Fitting a nanobody to an ASCH domain

A glutamate on a helix of our target, an ASCH domain-containing protein from Bdellovibrionales, sits where the starting nanobody's CDR2 and CDR3 loops meet. A hydrophobic patch lies beside it, with histidines and arginines around the edges. Every structure and binding effect described here is computed, not measured.

Target sequence: MKIGLYLDQVAMHILNRGIFVSCEPVDRIESAQPGLVDERLSEVGMVYLVCDTEKEIQGKAKLTDAFITTYGDPDPIMLEHMGFKDKPERFKTEYAGLFKHQFPEDPLMDETELFVCIYEPVKDS

Starting nanobody: QVQLVESGGGLVQAGGSLRLSCAASERNFNPPAMGWFRQAPGKEREFVAAIGWFTDNTDYADSVKGRFTISRDNNKNTISLQMNSLKPEDTAVYYCAAAVFLSGGHEEGDYDHWGQGTQVTVSS

The predicted pose of the binder on its target:
């Protein structure tokens, strides 16, 4: 179990919705926190404590899968969990709009690598 | 922290029209999607329509296709729902919702922020 999924909006989404899929360009992640991609890949199956800004535990989340895909050929497992099952072109148009807003100076190419993490809440039992 | 505020609800006769609006309280709120859900008494909240904030892609529940039109105005952080040819079965509380993470689904759980709701009543 690892402490520190310290994400206000993400934490609440996981606990309320059940599944959260992050899908971020590898280069952006590695620029912000070098080595994080490899760390997350090694942590598949790990359970994290989800905390608020006052370090109060709000719940637990499990990293159930992590992998690299590309924008041009997005992984079907990612698509299904994001609600784009069998709709890769719809994912690409929506993602491109979000990407341009978040990273207006960066190119988005078919070969752009995306790091995918899938989290699920852990129910107490 | 963001608040969603609906307006435009009311009483209307069958066959009539209403236009709902939803404004976000924060100017820099740019969710990947916003939309409308509705809940009739004794029923589960159901999806009505959604629009992609950066793309203008729209989705509609089958029951409202051709009668309802969702639109957005990014300059005012506002979405609208034009409801035409209203039927008594459209009577419900209508909720504005925003998804802060990209999703292709329109289940309740795909949306993270919710308004208080506005009542739409369609008389026969």
């Amino acid at each position: 179990m690892k402490i520190g999924l310290y994400l206000d909006q993400v934490a609440m989404h996981i606990l309320n919705r059940g599944i959260f899929v992050s899908c971020e360009p590898v280069d952006r992640i590695e620029s912000a926190q070098p080595g994080l991609v490899d760390e997350r890949l090694s942590e598949v199956g790990m359970v994290y404590l989800v905390c608020d800004t006052e370090k109060e535990i709000q719940g637990k989340a499990k990293l159930t899968d992590a992998f690299i895909t590309t924008y041009g050929d997005p992984d079907p497992i990612m698509l299904e969990h994001m609600g784009f099952k069998d709709k890769p072109e719809r994912f690409k148009t929506e993602y491109a709009g979000l990407f341009k807003h978040q990273f207006p100076e960066d190119p988005l190419m078919d070969e752009t690598e995306l790091f995918v993490c899938i989290y699920e809440p852990v129910k107490d039992s | 922290q963001v608040q969603l505020v609906e307006s435009g609800g009311g009483l209307v006769q069958a066959g009539g029209s209403l236009r709902l609006s939803c404004a976000a309280s924060e100017r820099n709120f740019n969710p990947p999607a916003m939309g409308w859900f509705r809940q009739a008494p004794g029923k589960e909240r159901e999806f009505v329509a959604a629009i992609g904030w950066f793309t203008d892609n729209t989705d509609y529940a089958d029951s409202v296709k051709g009668r309802f039109t969702i639109s957005r105005d990014n300059n005012k952080n506002t979405i609208s729902l034009q409801m035409n040819s209203l039927k008594p079965e459209d009577t419900a509380v209508y909720y504005c919702a925003a998804a802060v993470f990209l999703s292709g689904g329109h289940e309740e759980g795909d949306y993270d922020h919710w308004g208080q709701g506005t009542q739409v009543t369609v008389s026969s």

Numbering runs sequentially along each chain, not by an antibody scheme. All replacements are in the binder, and each mutant is built from and compared with the working design, the best one so far.

1. Would F54T + F101D be a gain or a loss for binding? Prediction: a large loss. In the working design, binder F54 in CDR2 rests on target G97, L98 and H101, while binder F101 in CDR3 covers target Q9, V10, H13 and F20. The mutant cannot be placed reliably on the target. Trading both rings for small polar groups probably removes important packing, though the blame cannot be divided.

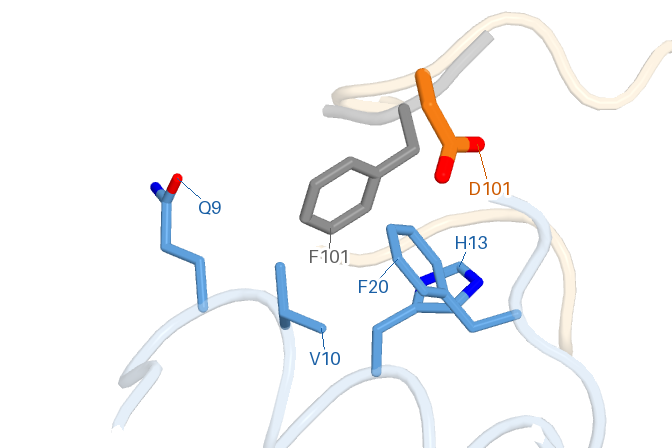
F101D laid onto the earlier design's pose, with the old side chain in gray, the new one in orange and target Q9, V10, H13 and F20 in blue. Here and below, any dashes link polar atoms that lie close in one sampled model; the text goes by what most predictions agree on, which may be fewer bonds.

2. Could G104F give the binder a tighter hold? Prediction: no, a much looser one. Binder G104 in CDR3 makes a backbone-to-backbone hydrogen bond with target M82. Phenylalanine gives this up and lies against target F84, R90 and E94, while binder N57 loses its packing on R90 and E94. Glycine's small size may be what lets the backbones meet.

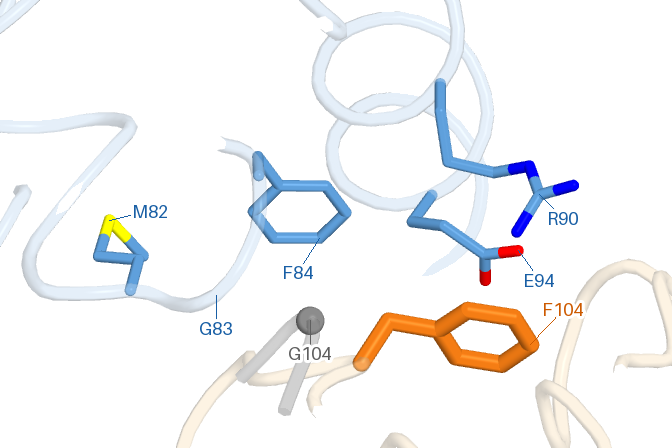
G104F beside target M82, G83, F84, R90 and E94.

3. Is complex formation favoured or disfavoured by N30G + N57F? Prediction: neither; it is about the same. Binder position 30 in CDR1 lets go of target H101. In CDR2, the new ring lies along target R90, T93 and E94 without asparagine's hydrogen bonds, and binder T55 loses its bond to E94. Packing may offset the lost polar contacts. The working design stays.

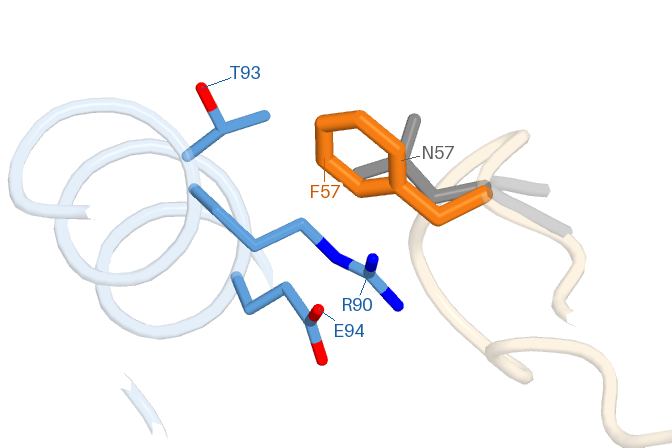
N57F with target R90, T93 and E94.

4. Would P32S + S103T be a gain or a loss? Prediction: a gain. Binder P32 in CDR1 only grazes target L98, whereas serine settles against it. In CDR3, threonine keeps serine's hydrogen bond to the backbone of target M82. Binder N30 stops resting on target H101. Removing proline may let CDR1 adjust, but neither replacement is tested alone. Both join the working design.

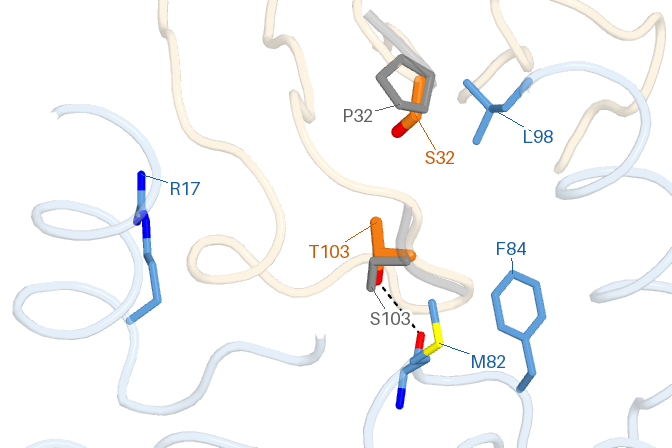
P32S + S103T with target R17, M82, F84 and L98.

5. Could D59N + L102P tighten the hold? Prediction: no, it becomes far looser. Binder D59 forms a salt bridge with target R90, and binder L102 nestles among target M82, F84, F91, E94, Y95 and L98. No dependable pose emerges for the mutant. Either replacement could be responsible: asparagine removes the charge, while proline constrains the loop and lacks leucine's reach.

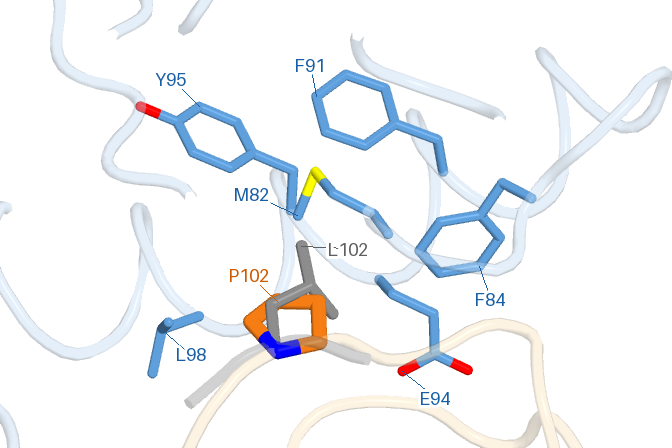
L102P with target M82, F84, F91, E94, Y95 and L98.

6. Does N57Q favour or disfavour the complex? Prediction: neither, to any clear degree. Binder N57 touches target R90 and hydrogen-bonds to T93 and E94. The longer glutamine simply leans on T93 and E94, suggesting that those bonds add little net benefit. Asparagine stays.

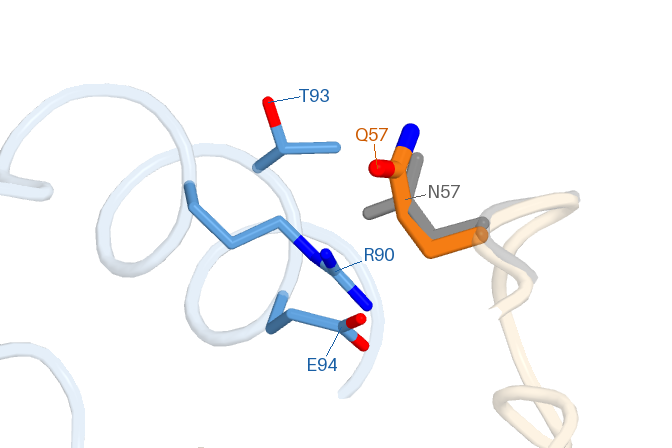
N57Q beside target R90, T93 and E94.

7. Would binding gain or lose from F54W + T55S? Prediction: neither one. Tryptophan covers target G97, L98 and H101 as phenylalanine does, and serine preserves threonine's packing and hydrogen bond with target E94. Binder V100 slips off target Q9, but the conserved aromatic and hydroxyl groups may explain the tolerance. Neither replacement is kept.

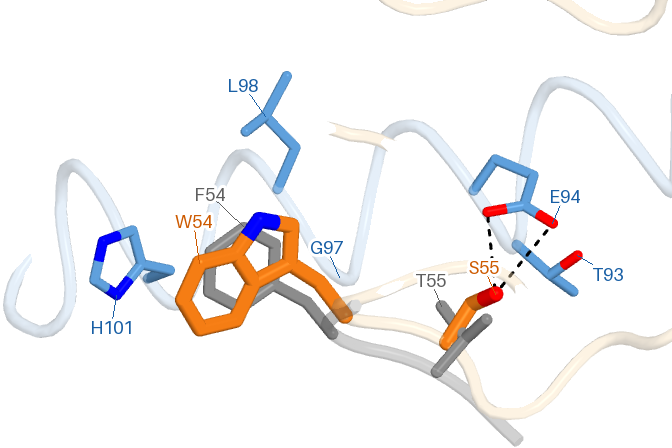
F54W + T55S with target T93, E94, G97, L98 and H101.

8. Could F54L + G109L give a firmer grip? Prediction: no, a looser one. Leucine at binder position 54 still reaches target G97, L98 and H101. Binder G109 in CDR3 hydrogen-bonds through its backbone to target R17, which L109 only brushes. The cost could come from that bond, the missing flat ring at 54, or both.

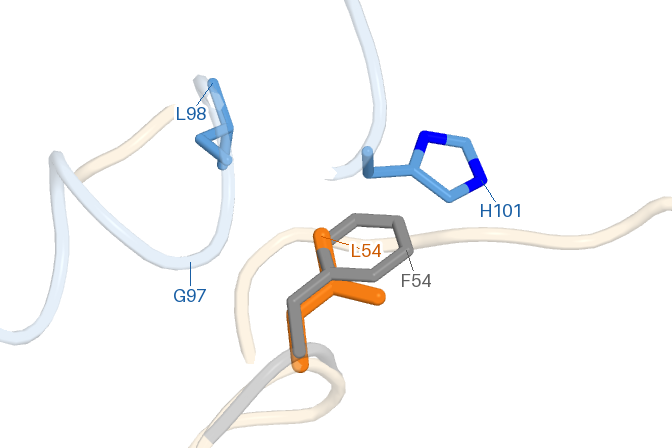
F54L beside target G97, L98 and H101.

9. Is complex formation favoured or disfavoured by F54Y? Prediction: neither; it is essentially unaffected. Tyrosine keeps the ring against target G97, L98 and H101 and adds a hydrogen bond to H101. That bond may only repay the cost of taking the hydroxyl out of water. The working design is unchanged.

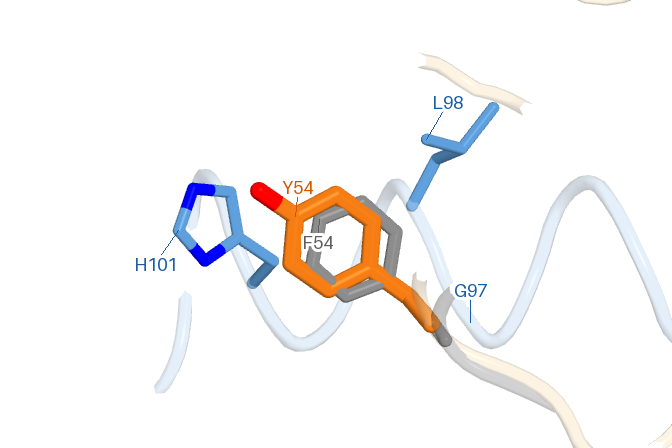
F54Y beside target G97, L98 and H101.

10. Would Y111Q + D112M be a gain or a loss? Prediction: a large loss. In CDR3, binder D112 hydrogen-bonds to target H13, while binder Y111 has no lasting contact with the target. The mutant's position is too uncertain for its contacts to be read. Methionine is a poor stand-in for a carboxylate, but this pair cannot show which replacement matters.

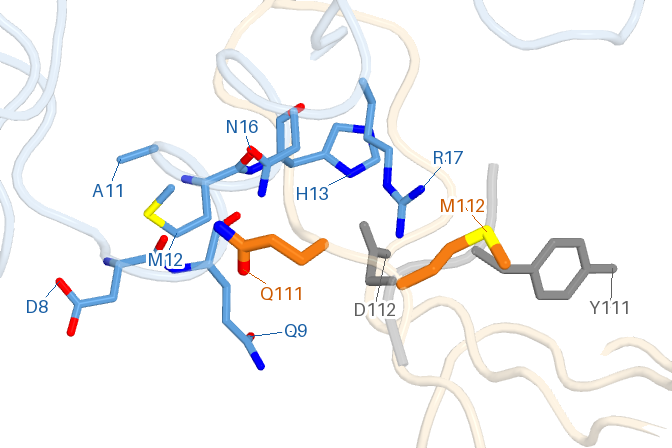
Y111Q + D112M laid onto the earlier design's pose, near target Q9, M12, H13, N16 and R17.

11. Could Y111Q alone give a tighter hold? Prediction: no, a far looser one. The nanobody adopts a different pose, with Q111 just grazing target T53. Since the tyrosine has no steady target contact to lose, it may instead support the shape of CDR3. This replacement could account for mutant 10, leaving the effect of D112M unknown.

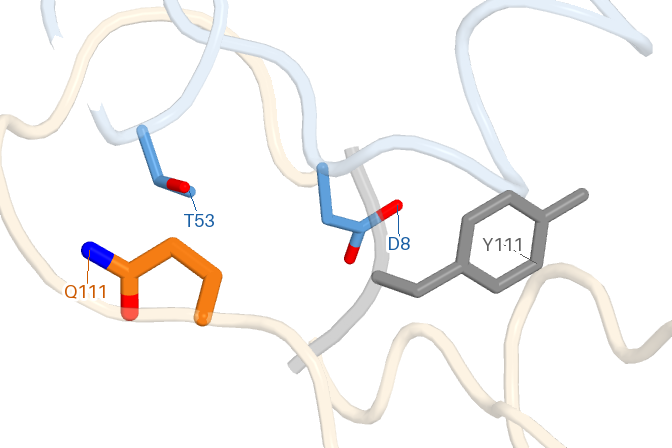
Y111Q with target D8 and T53, the earlier binder laid onto the mutant's pose.

12. Does G52S favour or disfavour the complex? Prediction: it favours it. Binder G52 in CDR2 hardly reaches target E94, but serine hydrogen-bonds to it. Binder T55 gains contact with target T93, while binder N57 loses its packing on R90 and E94 and its bond to T93. A short hydroxyl donor seems well placed for the glutamate. G52S enters the working design.

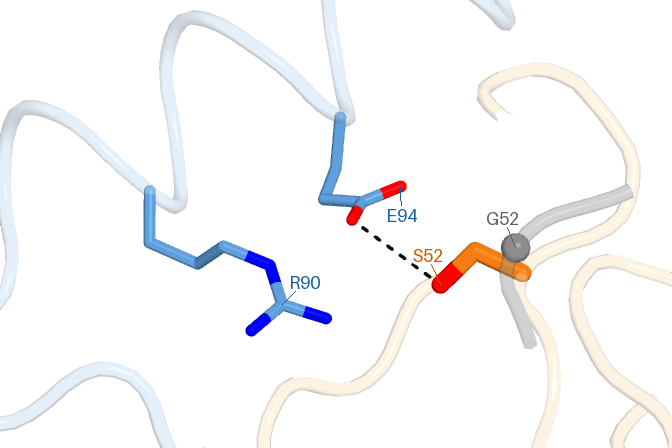
G52S with target R90 and E94.

13. Would F54L + F101I be a gain or a loss? Prediction: a loss. Binder L54 keeps target G97 and L98 but misses H101. Binder I101 keeps target H13 and F20 but misses Q9 and V10. Both remain hydrophobic, so the reach of one or both rings probably matters.

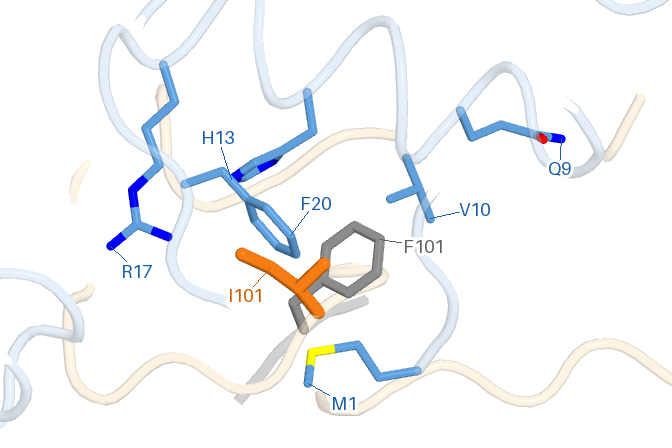
F101I with target Q9, V10, H13, R17 and F20.

14. Could D59G + G109F tighten the hold? Prediction: no, it loosens. Glycine removes binder D59's salt bridge to target R90, and F109 lies against target R17 in place of a backbone hydrogen bond. The new packing apparently fails to compensate, though the individual costs are unknown.

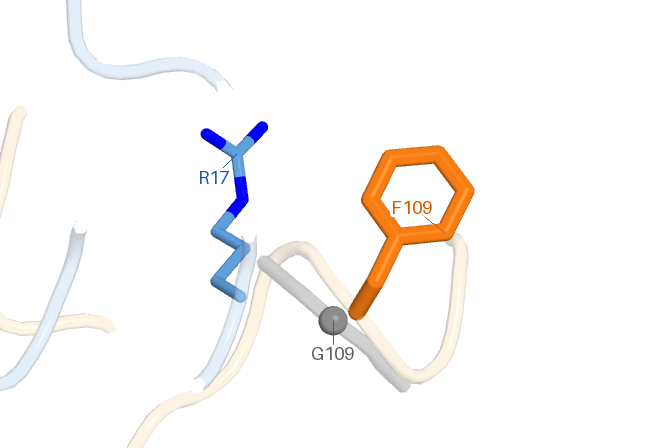
G109F beside target R17.

15. Is complex formation favoured or disfavoured by A33R + F54Y? Prediction: favoured. Tyrosine again keeps the ring's contacts and adds a hydrogen bond to target H101. Neither residue at binder position 33 steadily touches the target. Binder S32 regains packing on target L98, as does binder N57 on target R90 and E94, while binder T55 loses its bond to E94. F54Y alone changes little in mutant 9, so arginine may help indirectly, or tyrosine may suit the changed loops. The contacts do not settle it. Both are carried forward.

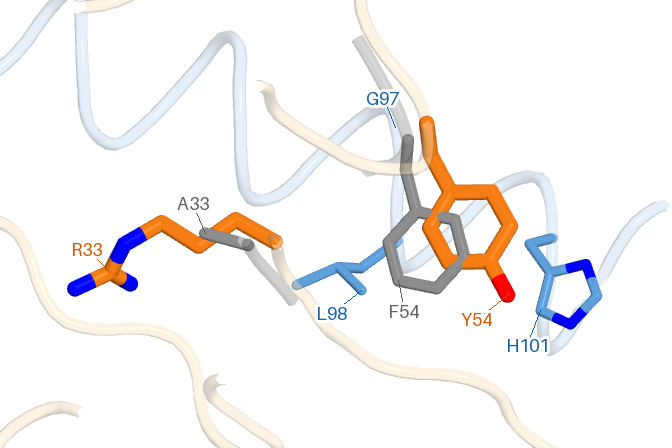
A33R + F54Y with target G97, L98 and H101.

The best design overall carries P32S + A33R + G52S + F54Y + S103T. It has a confidently modelled interface and is predicted to bind far better than the start.

Final nanobody: QVQLVESGGGLVQAGGSLRLSCAASERNFNPSRMGWFRQAPGKEREFVAAISWYTDNTDYADSVKGRFTISRDNNKNTISLQMNSLKPEDTAVYYCAAAVFLTGGHEEGDYDHWGQGTQVTVSS

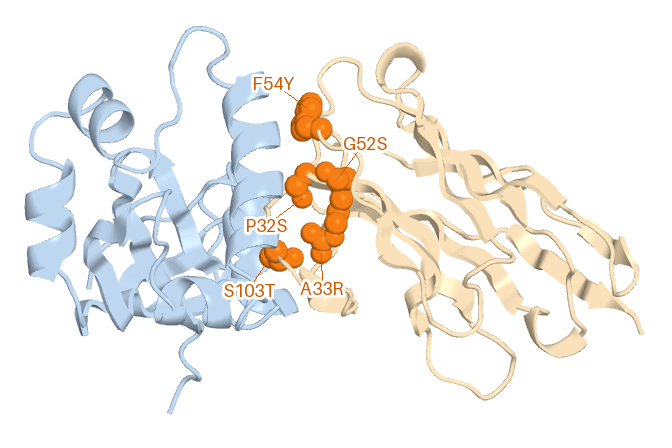
The whole final complex, with the target in pale blue, the binder in pale orange and side chains that differ from the start as orange spheres.

So what does this target want? In the binder's CDR3, the predictions favour an aromatic ring at 101 against target Q9, V10, H13 and F20, and leucine at 102 in the hydrophobic patch. In CDR2, they favour a small hydrogen-bond donor at 52 for target E94 and an aromatic ring at 54 over target G97, L98 and H101. Acidic binder residues at 59 and 110 pair with target R90 and R17, though neither is tested alone. Binder S32 with T103, and R33 with Y54, are favoured as pairs, while position 57 tolerates variety.

The predictions argue against bulk at binder G104, and less directly at G109, where the backbone does the bonding. They also discourage stripping the rings at 54 and 101, or treating Y111 as expendable because it has no steady contact with the target.